# Changing a nanobody's loops against a BolA family protein

The target is a BolA protein family transcriptional regulator from Gammaproteobacteria: MTKDQIRDLIQAGLPNAQVDVRGDDGQHFEAVVICPDFAGKMPIAQHRMVYATLGDKMGRDIHALQLTTRAAP

The starting binder is a nanobody (VHH) of 123 residues: QVQLVESGGGLVQAGGSLRLSCAASESSLSDYVVGWFRQAPGPEREFVATIYWDGSITYYRNSVKGRFTISRDNAKNTVYLQMNNMKPEDTAVYYCAADRRAGFGDPEEYKYWGQGTQVTVSS

Structure prediction before any mutation:
Amino acid sequence: MTKDQIRDLIQAGLPNAQVDVRGDDGQHFEAVVICPDFAGKMPIAQHRMVYATLGDKMGRDIHALQLTTRAAP
Amino acid sequence: QVQLVESGGGLVQAGGSLRLSCAASESSLSDYVVGWFRQAPGPEREFVATIYWDGSITYYRNSVKGRFTISRDNAKNTVYLQMNNMKPEDTAVYYCAADRRAGFGDPEEYKYWGQGTQVTVSS
Repeated sequence: MTKDQIRDLIQAGLPNAQVDVRGDDGQHFEAVVICPDFAGKMPIAQHRMVYATLGDKMGRDIHALQLTTRAAP
Repeated sequence: QVQLVESGGGLVQAGGSLRLSCAASESSLSDYVVGWFRQAPGPEREFVATIYWDGSITYYRNSVKGRFTISRDNAKNTVYLQMNNMKPEDTAVYYCAADRRAGFGDPEEYKYWGQGTQVTVSS
């Protein structure tokens, strides 16, 4: 998968989010996801919301994904 | 590791436009969040705008929204700040800053800084 495909999947599953993804090698990715729906949630819960947008592609098509999540600026 | 050089500052009349450039010479900016800050007379650098790795996330100080646009050209290893409809209150030294992780409006989140470029808006 490409970084753009990952960004688009996360954005589709979290319509209120702002998403940016980097990945130099197409194997190890990092995403920033900023979403008002994260307010009041622990980081683990925020990350689970992001992983849910990717479904079974995590582990199959996405080898490694580091997440930074924030509720809002 | 990352050396940043700002350019494009100068004197402009109120209502005018300037475009600032922030170029890196040692490392690719494509993995960095880049921000613009400004310092008028006073102790603190004021947040202006931030752009993330591929440009999908941008943030602006409220007072510049609709007037300023941050953009990046990763092939040229350069980040731009287009400043339109400028006002005397925009007068400041403008700095670009970079960091590999997410940075918003807090200058302490940015590791690398340019030396600044003066922007002066006359009425």

The site considered here centres on the target's strand from Q18 to R22. Other strand residues (E30, A31, V32, I34, T68 and R70) extend the surface, with K3, D4 and R7 in a helix and G23, D24 and P73 in loops. The site thus mixes acidic, basic and hydrophobic side chains.

All structures and effects on binding are a prediction model's presumably reasonable guesses, not measurements. Residues are numbered sequentially along each chain, not by an antibody scheme. Each candidate changes the running best, initially the starting nanobody, which the model cannot place on the target with confidence.

## Candidate 1: D31Q/I57Y/Y59I

D31Q/I57Y/Y59I is predicted to be harmful. It removes a negative charge from the binder's CDR1 and exchanges aliphatic and aromatic side chains in CDR2. Neither design has a reliable placement, so contacts cannot explain the loss, and the starting nanobody stays.

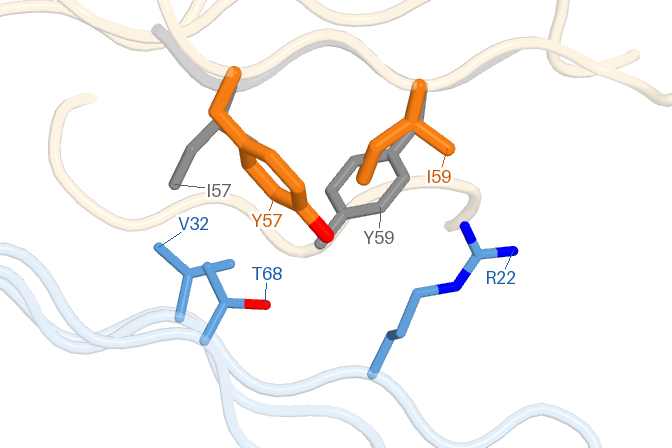
I57Y and Y59I in superimposed designs near target R22, V32 and T68, with old side chains gray, new ones orange and target residues blue. Throughout, dashed lines are the polar contacts of just the one model drawn; only those that persist from model to model count as bonds in the text.

## Candidate 2: D31E

D31E is predicted to be harmless, with no real gain. Glutamate keeps the charge at binder position 31 and reaches one methylene farther. The binding arrangement remains uncertain, and the change is not kept.

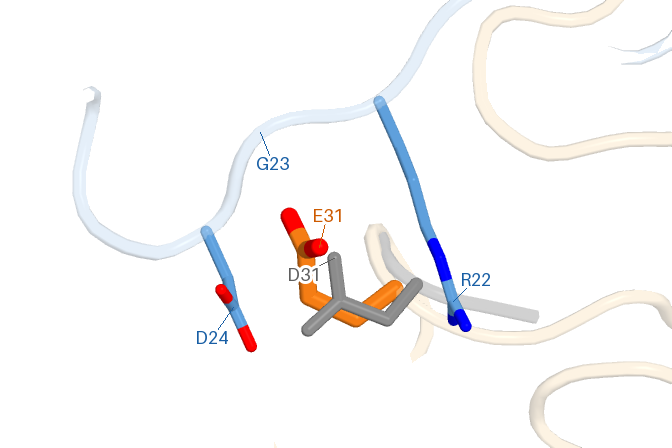
D31E with target R22, G23 and D24.

## Candidate 3: W53I/S56Q/R101Y

The combination W53I/S56Q/R101Y is predicted to be damaging and is dropped. The binder's CDR2 loses a large ring and gains a longer polar side chain, while CDR3 loses a positive charge. No dependable complex emerges to show which matters.

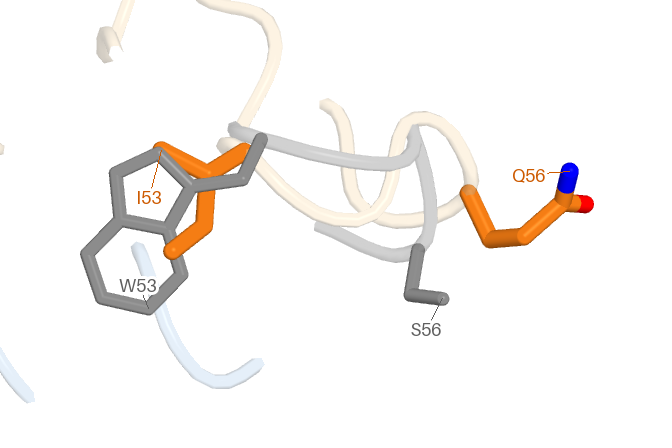
W53I and S56Q in superimposed designs, with no target residue near enough to draw.

## Candidate 4: Y52R/D54K/A102D

Y52R/D54K/A102D is predicted to be harmful. It makes the binder's CDR2 much more positive and adds an acid to CDR3. This redistribution of charge yields no convincing docking, and the running best is unchanged.

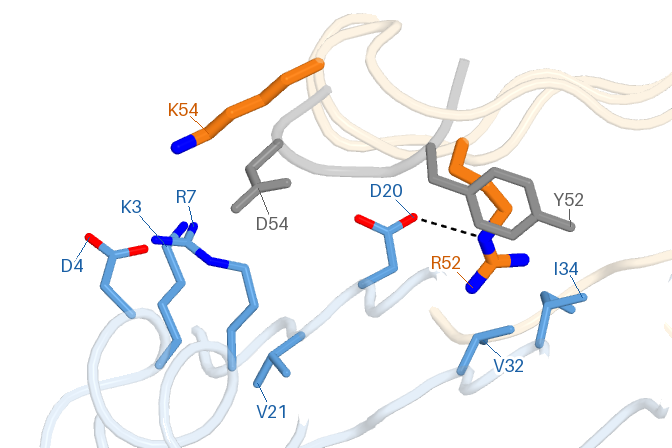
Y52R and D54K with target residues including K3, R7, D20 and V32.

## Candidate 5: I57N/A102E/F104I

Together, I57N/A102E/F104I are predicted to be damaging. Two nonpolar binder residues become polar or charged, and an aromatic ring leaves CDR3. With the interface still unresolved, the cause is unknown, and none is retained.

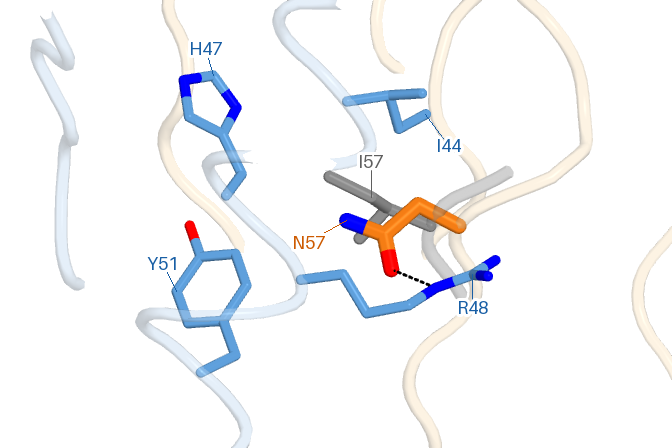
I57N in superimposed designs, with target I44, H47, R48 and Y51.

## Candidate 6: D31L/W53R/I57F

D31L/W53R/I57F is predicted to be harmful and is set aside. The binder trades an acid for leucine in CDR1, while CDR2 takes a cation at 53 and a ring at 57. Its position on the target remains doubtful.

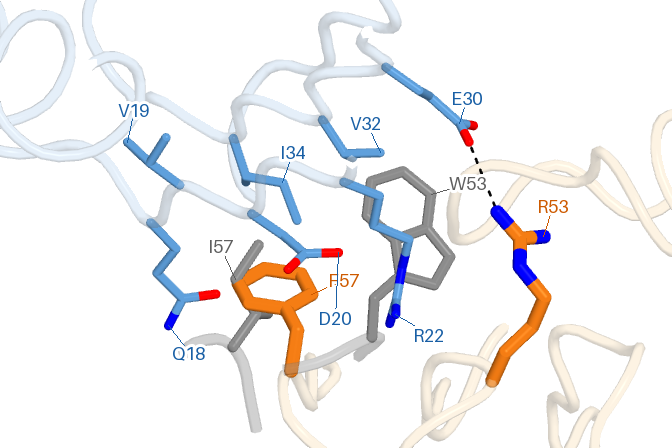
I57F and W53R with target residues including D20, R22, V32 and I34.

## Candidate 7: I57F

On its own, I57F is predicted to be damaging and is not kept. Both side chains are hydrophobic, so size or shape may matter at binder position 57, although no trustworthy contacts support this inference.

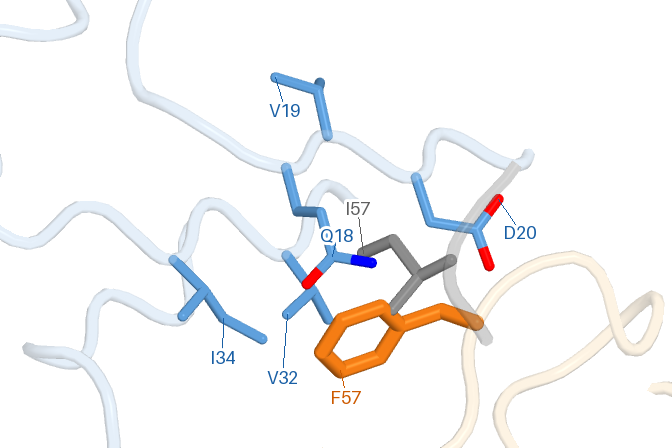
I57F with target Q18, V19, D20, V32 and I34.

## Candidate 8: W53R

W53R alone is predicted to be harmful. A flexible, charged side chain replaces the binder's broad, rigid indole. The model again settles on no placement, so the tryptophan stays without a structural explanation.

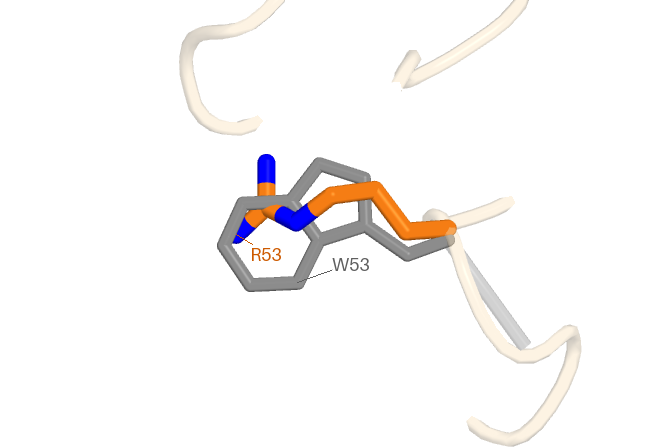
W53R in superimposed designs, with no target residue within drawing range.

## Candidate 9: A102E

The single change A102E is predicted to be damaging. It adds both bulk and negative charge to the binder's CDR3, and the uncertain complex cannot distinguish their effects. Alanine remains.

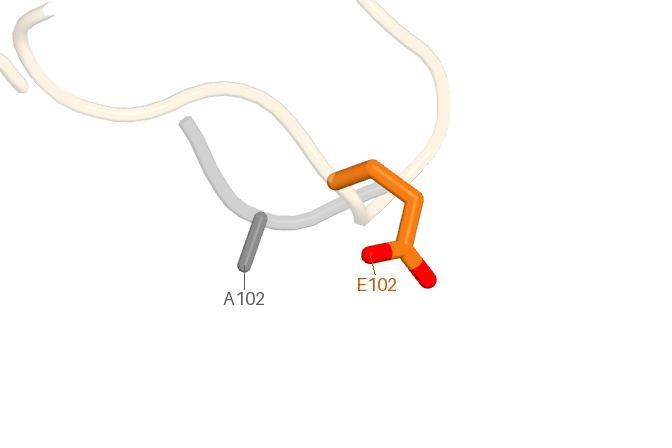
A102E in superimposed designs, with no target residue close enough to show.

## Candidate 10: Y52S/Y59S/R101Y

Y52S/Y59S/R101Y is predicted to be harmful. Two tyrosines in the binder's CDR2 shrink to serine, and CDR3 exchanges a charge for a ring. No credible interface appears, and the candidate is discarded.

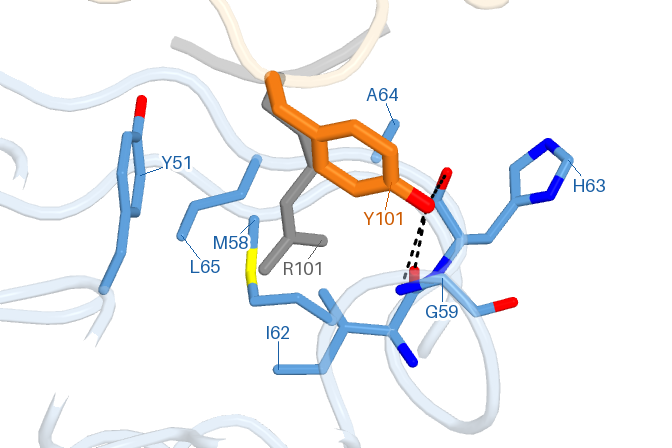
R101Y in superimposed designs, with target residues including Y51, M58, I62 and H63.

## Candidate 11: I57L/Y59M/A102E

The set I57L/Y59M/A102E is predicted to be damaging. It combines two aliphatic replacements in the binder's CDR2 with the CDR3 glutamate that fares poorly alone. Docking is still unreliable and the individual effects are unclear. The starting nanobody remains the running best.

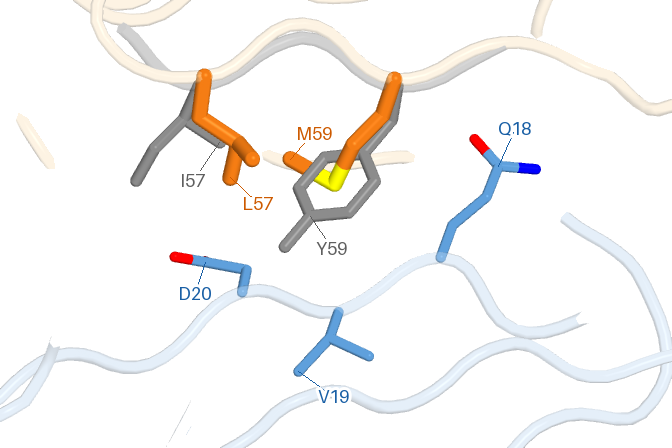
I57L and Y59M in superimposed designs, with target Q18, V19 and D20.

## Candidate 12: D31E/Y52F/D54I

D31E/Y52F/D54I is predicted to be strongly advantageous, and it becomes the running best. The nanobody now takes up a well-defined position on the target.

Binder E31 lies against target R22 and D24. Its backbone hydrogen-bonds to R22 and its side chain to the backbone of G23 and D24, despite the nearby negative charge of D24. Binder F52, which lacks tyrosine's hydroxyl, rests on target D20 and V32. Binder I54 leans against target K3 and R7 and makes a backbone hydrogen bond to D20.

An aspartate at binder position 54 would bring negative charge close to target D20, whereas isoleucine can cover the hydrocarbon stems of lysine and arginine. This may contribute to the gain. Because D31E alone makes little difference, the CDR2 changes probably matter, but neither is isolated and all three may cooperate.

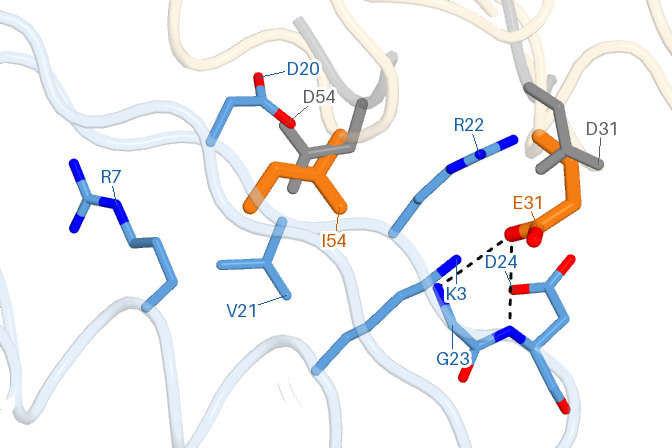
D54I and D31E with target residues including K3, R7, D20, R22 and D24.

## Candidate 13: S30K/F52D/W53Q

S30K/F52D/W53Q is predicted to be severely damaging and is rejected. In the running best, binder S30 hydrogen-bonds to target D24 and F52 covers D20 and V32. Binder W53 spreads across target D20, V21, R22, E30 and V32, with a backbone hydrogen bond to D20.

The candidate loses this defined arrangement. Removing both rings probably takes away much of the packing surface, and binder D52 would face the like-charged target D20. The lysine's share of the loss is unknown.

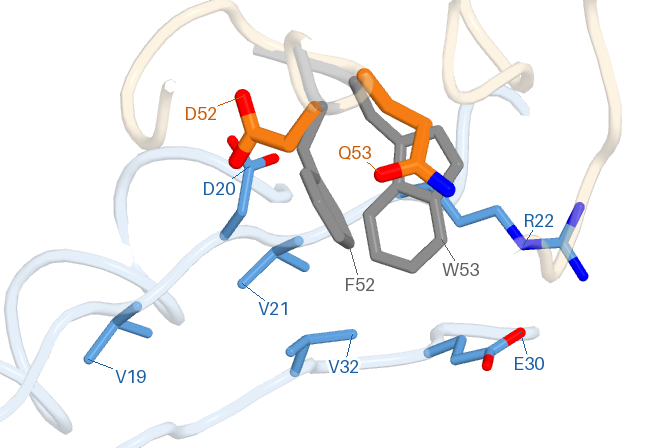
W53Q and F52D in superimposed designs, with target residues including D20, R22, E30 and V32.

## Candidate 14: S30K/R100K/F104K

The three lysines of S30K/R100K/F104K are predicted to be very harmful. Beforehand, binder S30 bonds to target D24, R100 makes a backbone hydrogen bond to target R22 despite their like charges, and F104 sits against target I34 and R70. Afterwards, the model can no longer locate the binder reliably.

Replacing a ring with a cation beside target R70 plausibly costs packing and adds repulsion. However, S30K appears in both this candidate and the previous one, so it could also be responsible. The running best stands.

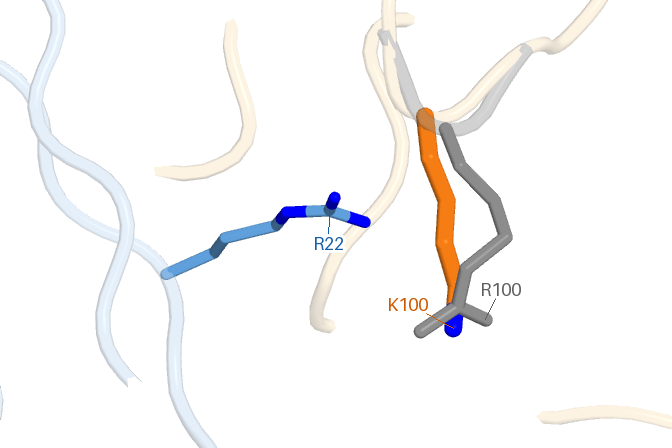
R100K in superimposed designs, with target R22.

## Candidate 15: S56T

S56T is predicted to be tolerated, leaving binding about the same. Binder S56 hydrogen-bonds to the backbone of target V19 and engages D20 through both side chain and backbone. Threonine preserves these bonds, presumably because it keeps the hydroxyl, and also touches target R7. The added contact brings no clear benefit, so the change is not adopted here.

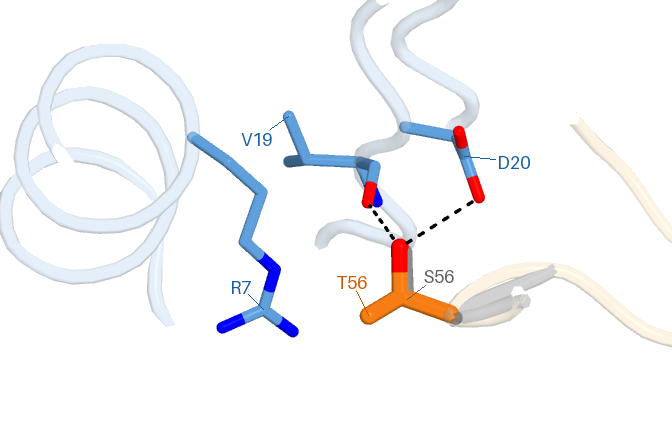
S56T with target R7, V19 and D20.

## Candidate 16: S28T/S56T/G103A

S28T/S56T/G103A is predicted to be helpful, and all three changes carry forward. Binder S28 only grazes target D24, and T28 has no persistent contact. T56 keeps the bonds to target V19 and D20. Neither glycine nor alanine at binder position 103 steadily touches the target.

The new contacts arise elsewhere. Binder A102 forms a backbone hydrogen bond to target E30 and meets T68, and I54 reaches target D4, while F104 loses touch with target I34. Alanine restricts a backbone more than glycine does, so G103A may steady CDR3 in a useful shape. That is an inference, since only S56T has been examined alone.

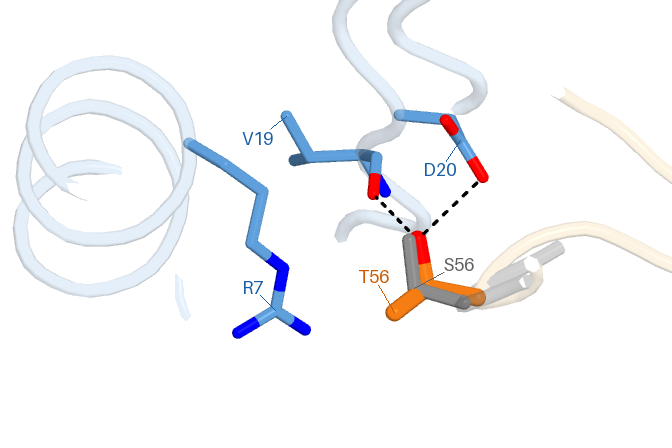
S56T, one of this candidate's changes, with target R7, V19 and D20.

## Candidate 17: Y59Q

Y59Q is predicted to be advantageous and enters the running best. Binder Y59 has no lasting contact with the target, whereas the slimmer, more flexible glutamine brushes target I34 and P73. Binder I54 also gains contact with target V21. The benefit belongs to this single change, but such light contacts hardly explain it. CDR2 may settle more closely against the strand.

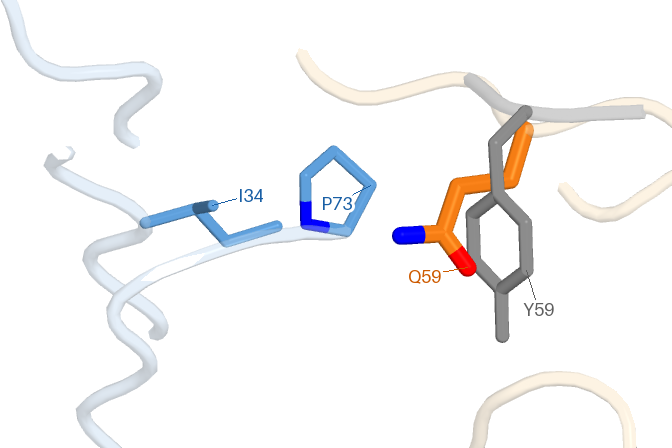
Y59Q with target I34 and P73.

## Candidate 18: W53M/T56S/F104Y

W53M/T56S/F104Y is predicted to be severely harmful and is not kept. In the running best, binder W53 spans target D20, V21, R22, E30 and V32. T56 touches target R7 and bonds to V19 and D20, while F104 lies on target V32, T68 and R70. The candidate has no dependable placement.

Serine at binder position 56 supports the earlier interface, making T56S the least likely cause. Methionine may fail to replace the indole's flat surface, or tyrosine's hydroxyl may fit poorly at 104. These possibilities cannot be separated.

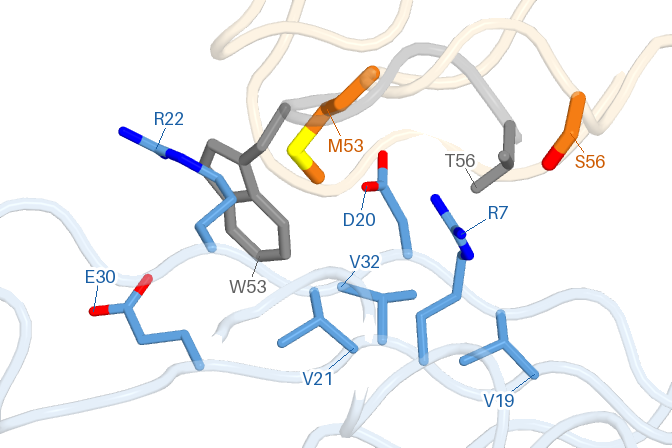
W53M and T56S in superimposed designs, with target residues including R7, V19, D20, R22 and V32.

## The resulting nanobody

The best design overall is candidate 17, which carries S28T/D31E/Y52F/D54I/S56T/Y59Q/G103A: QVQLVESGGGLVQAGGSLRLSCAASESTLSEYVVGWFRQAPGPEREFVATIFWIGTITQYRNSVKGRFTISRDNAKNTVYLQMNNMKPEDTAVYYCAADRRAAFGDPEEYKYWGQGTQVTVSS

It is predicted to bind far better than the starting nanobody, through a confidently modelled interface.

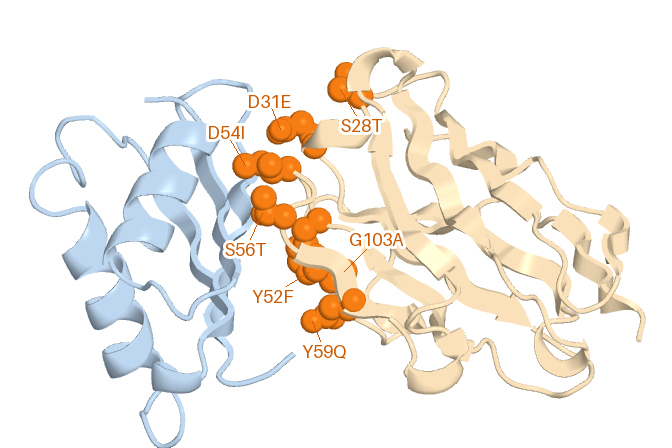
The final complex, with the target pale blue, the binder pale orange and side chains that differ from the start as orange spheres.

## What this target wants from a binder

The predictions favor a CDR2 that lies along the target's Q18 to R22 strand, with the backbone of binder residues 53 to 57 hydrogen-bonding to target D20. The preferred side chains are aromatic at 52 and 53, aliphatic at 54 against the target's helix, and small with a hydroxyl at 56. Binder I57 covers target Q18, V19, D20, V32 and I34. At the edge, glutamine is favored over tyrosine at 59.

The flanking loops complete the modelled interface. In CDR1, binder S30 hydrogen-bonds to target D24, and E31 forms a salt bridge with target R22 while bonding to the G23 and D24 backbone. In CDR3, the backbones of binder R100 and A102 engage target R22 and E30 respectively, and F104 supplies a nonpolar ring against target V32, T68 and R70.

The predictions disfavor W53R, I57F and A102E individually, although these results come from the poorly placed starting nanobody. They also argue against polar or charged replacements for the rings at binder positions 52 and 104, lysine at 30, and giving up the tryptophan at 53 in the established interface. Those warnings rest on combined changes, so the cost of each remains uncertain.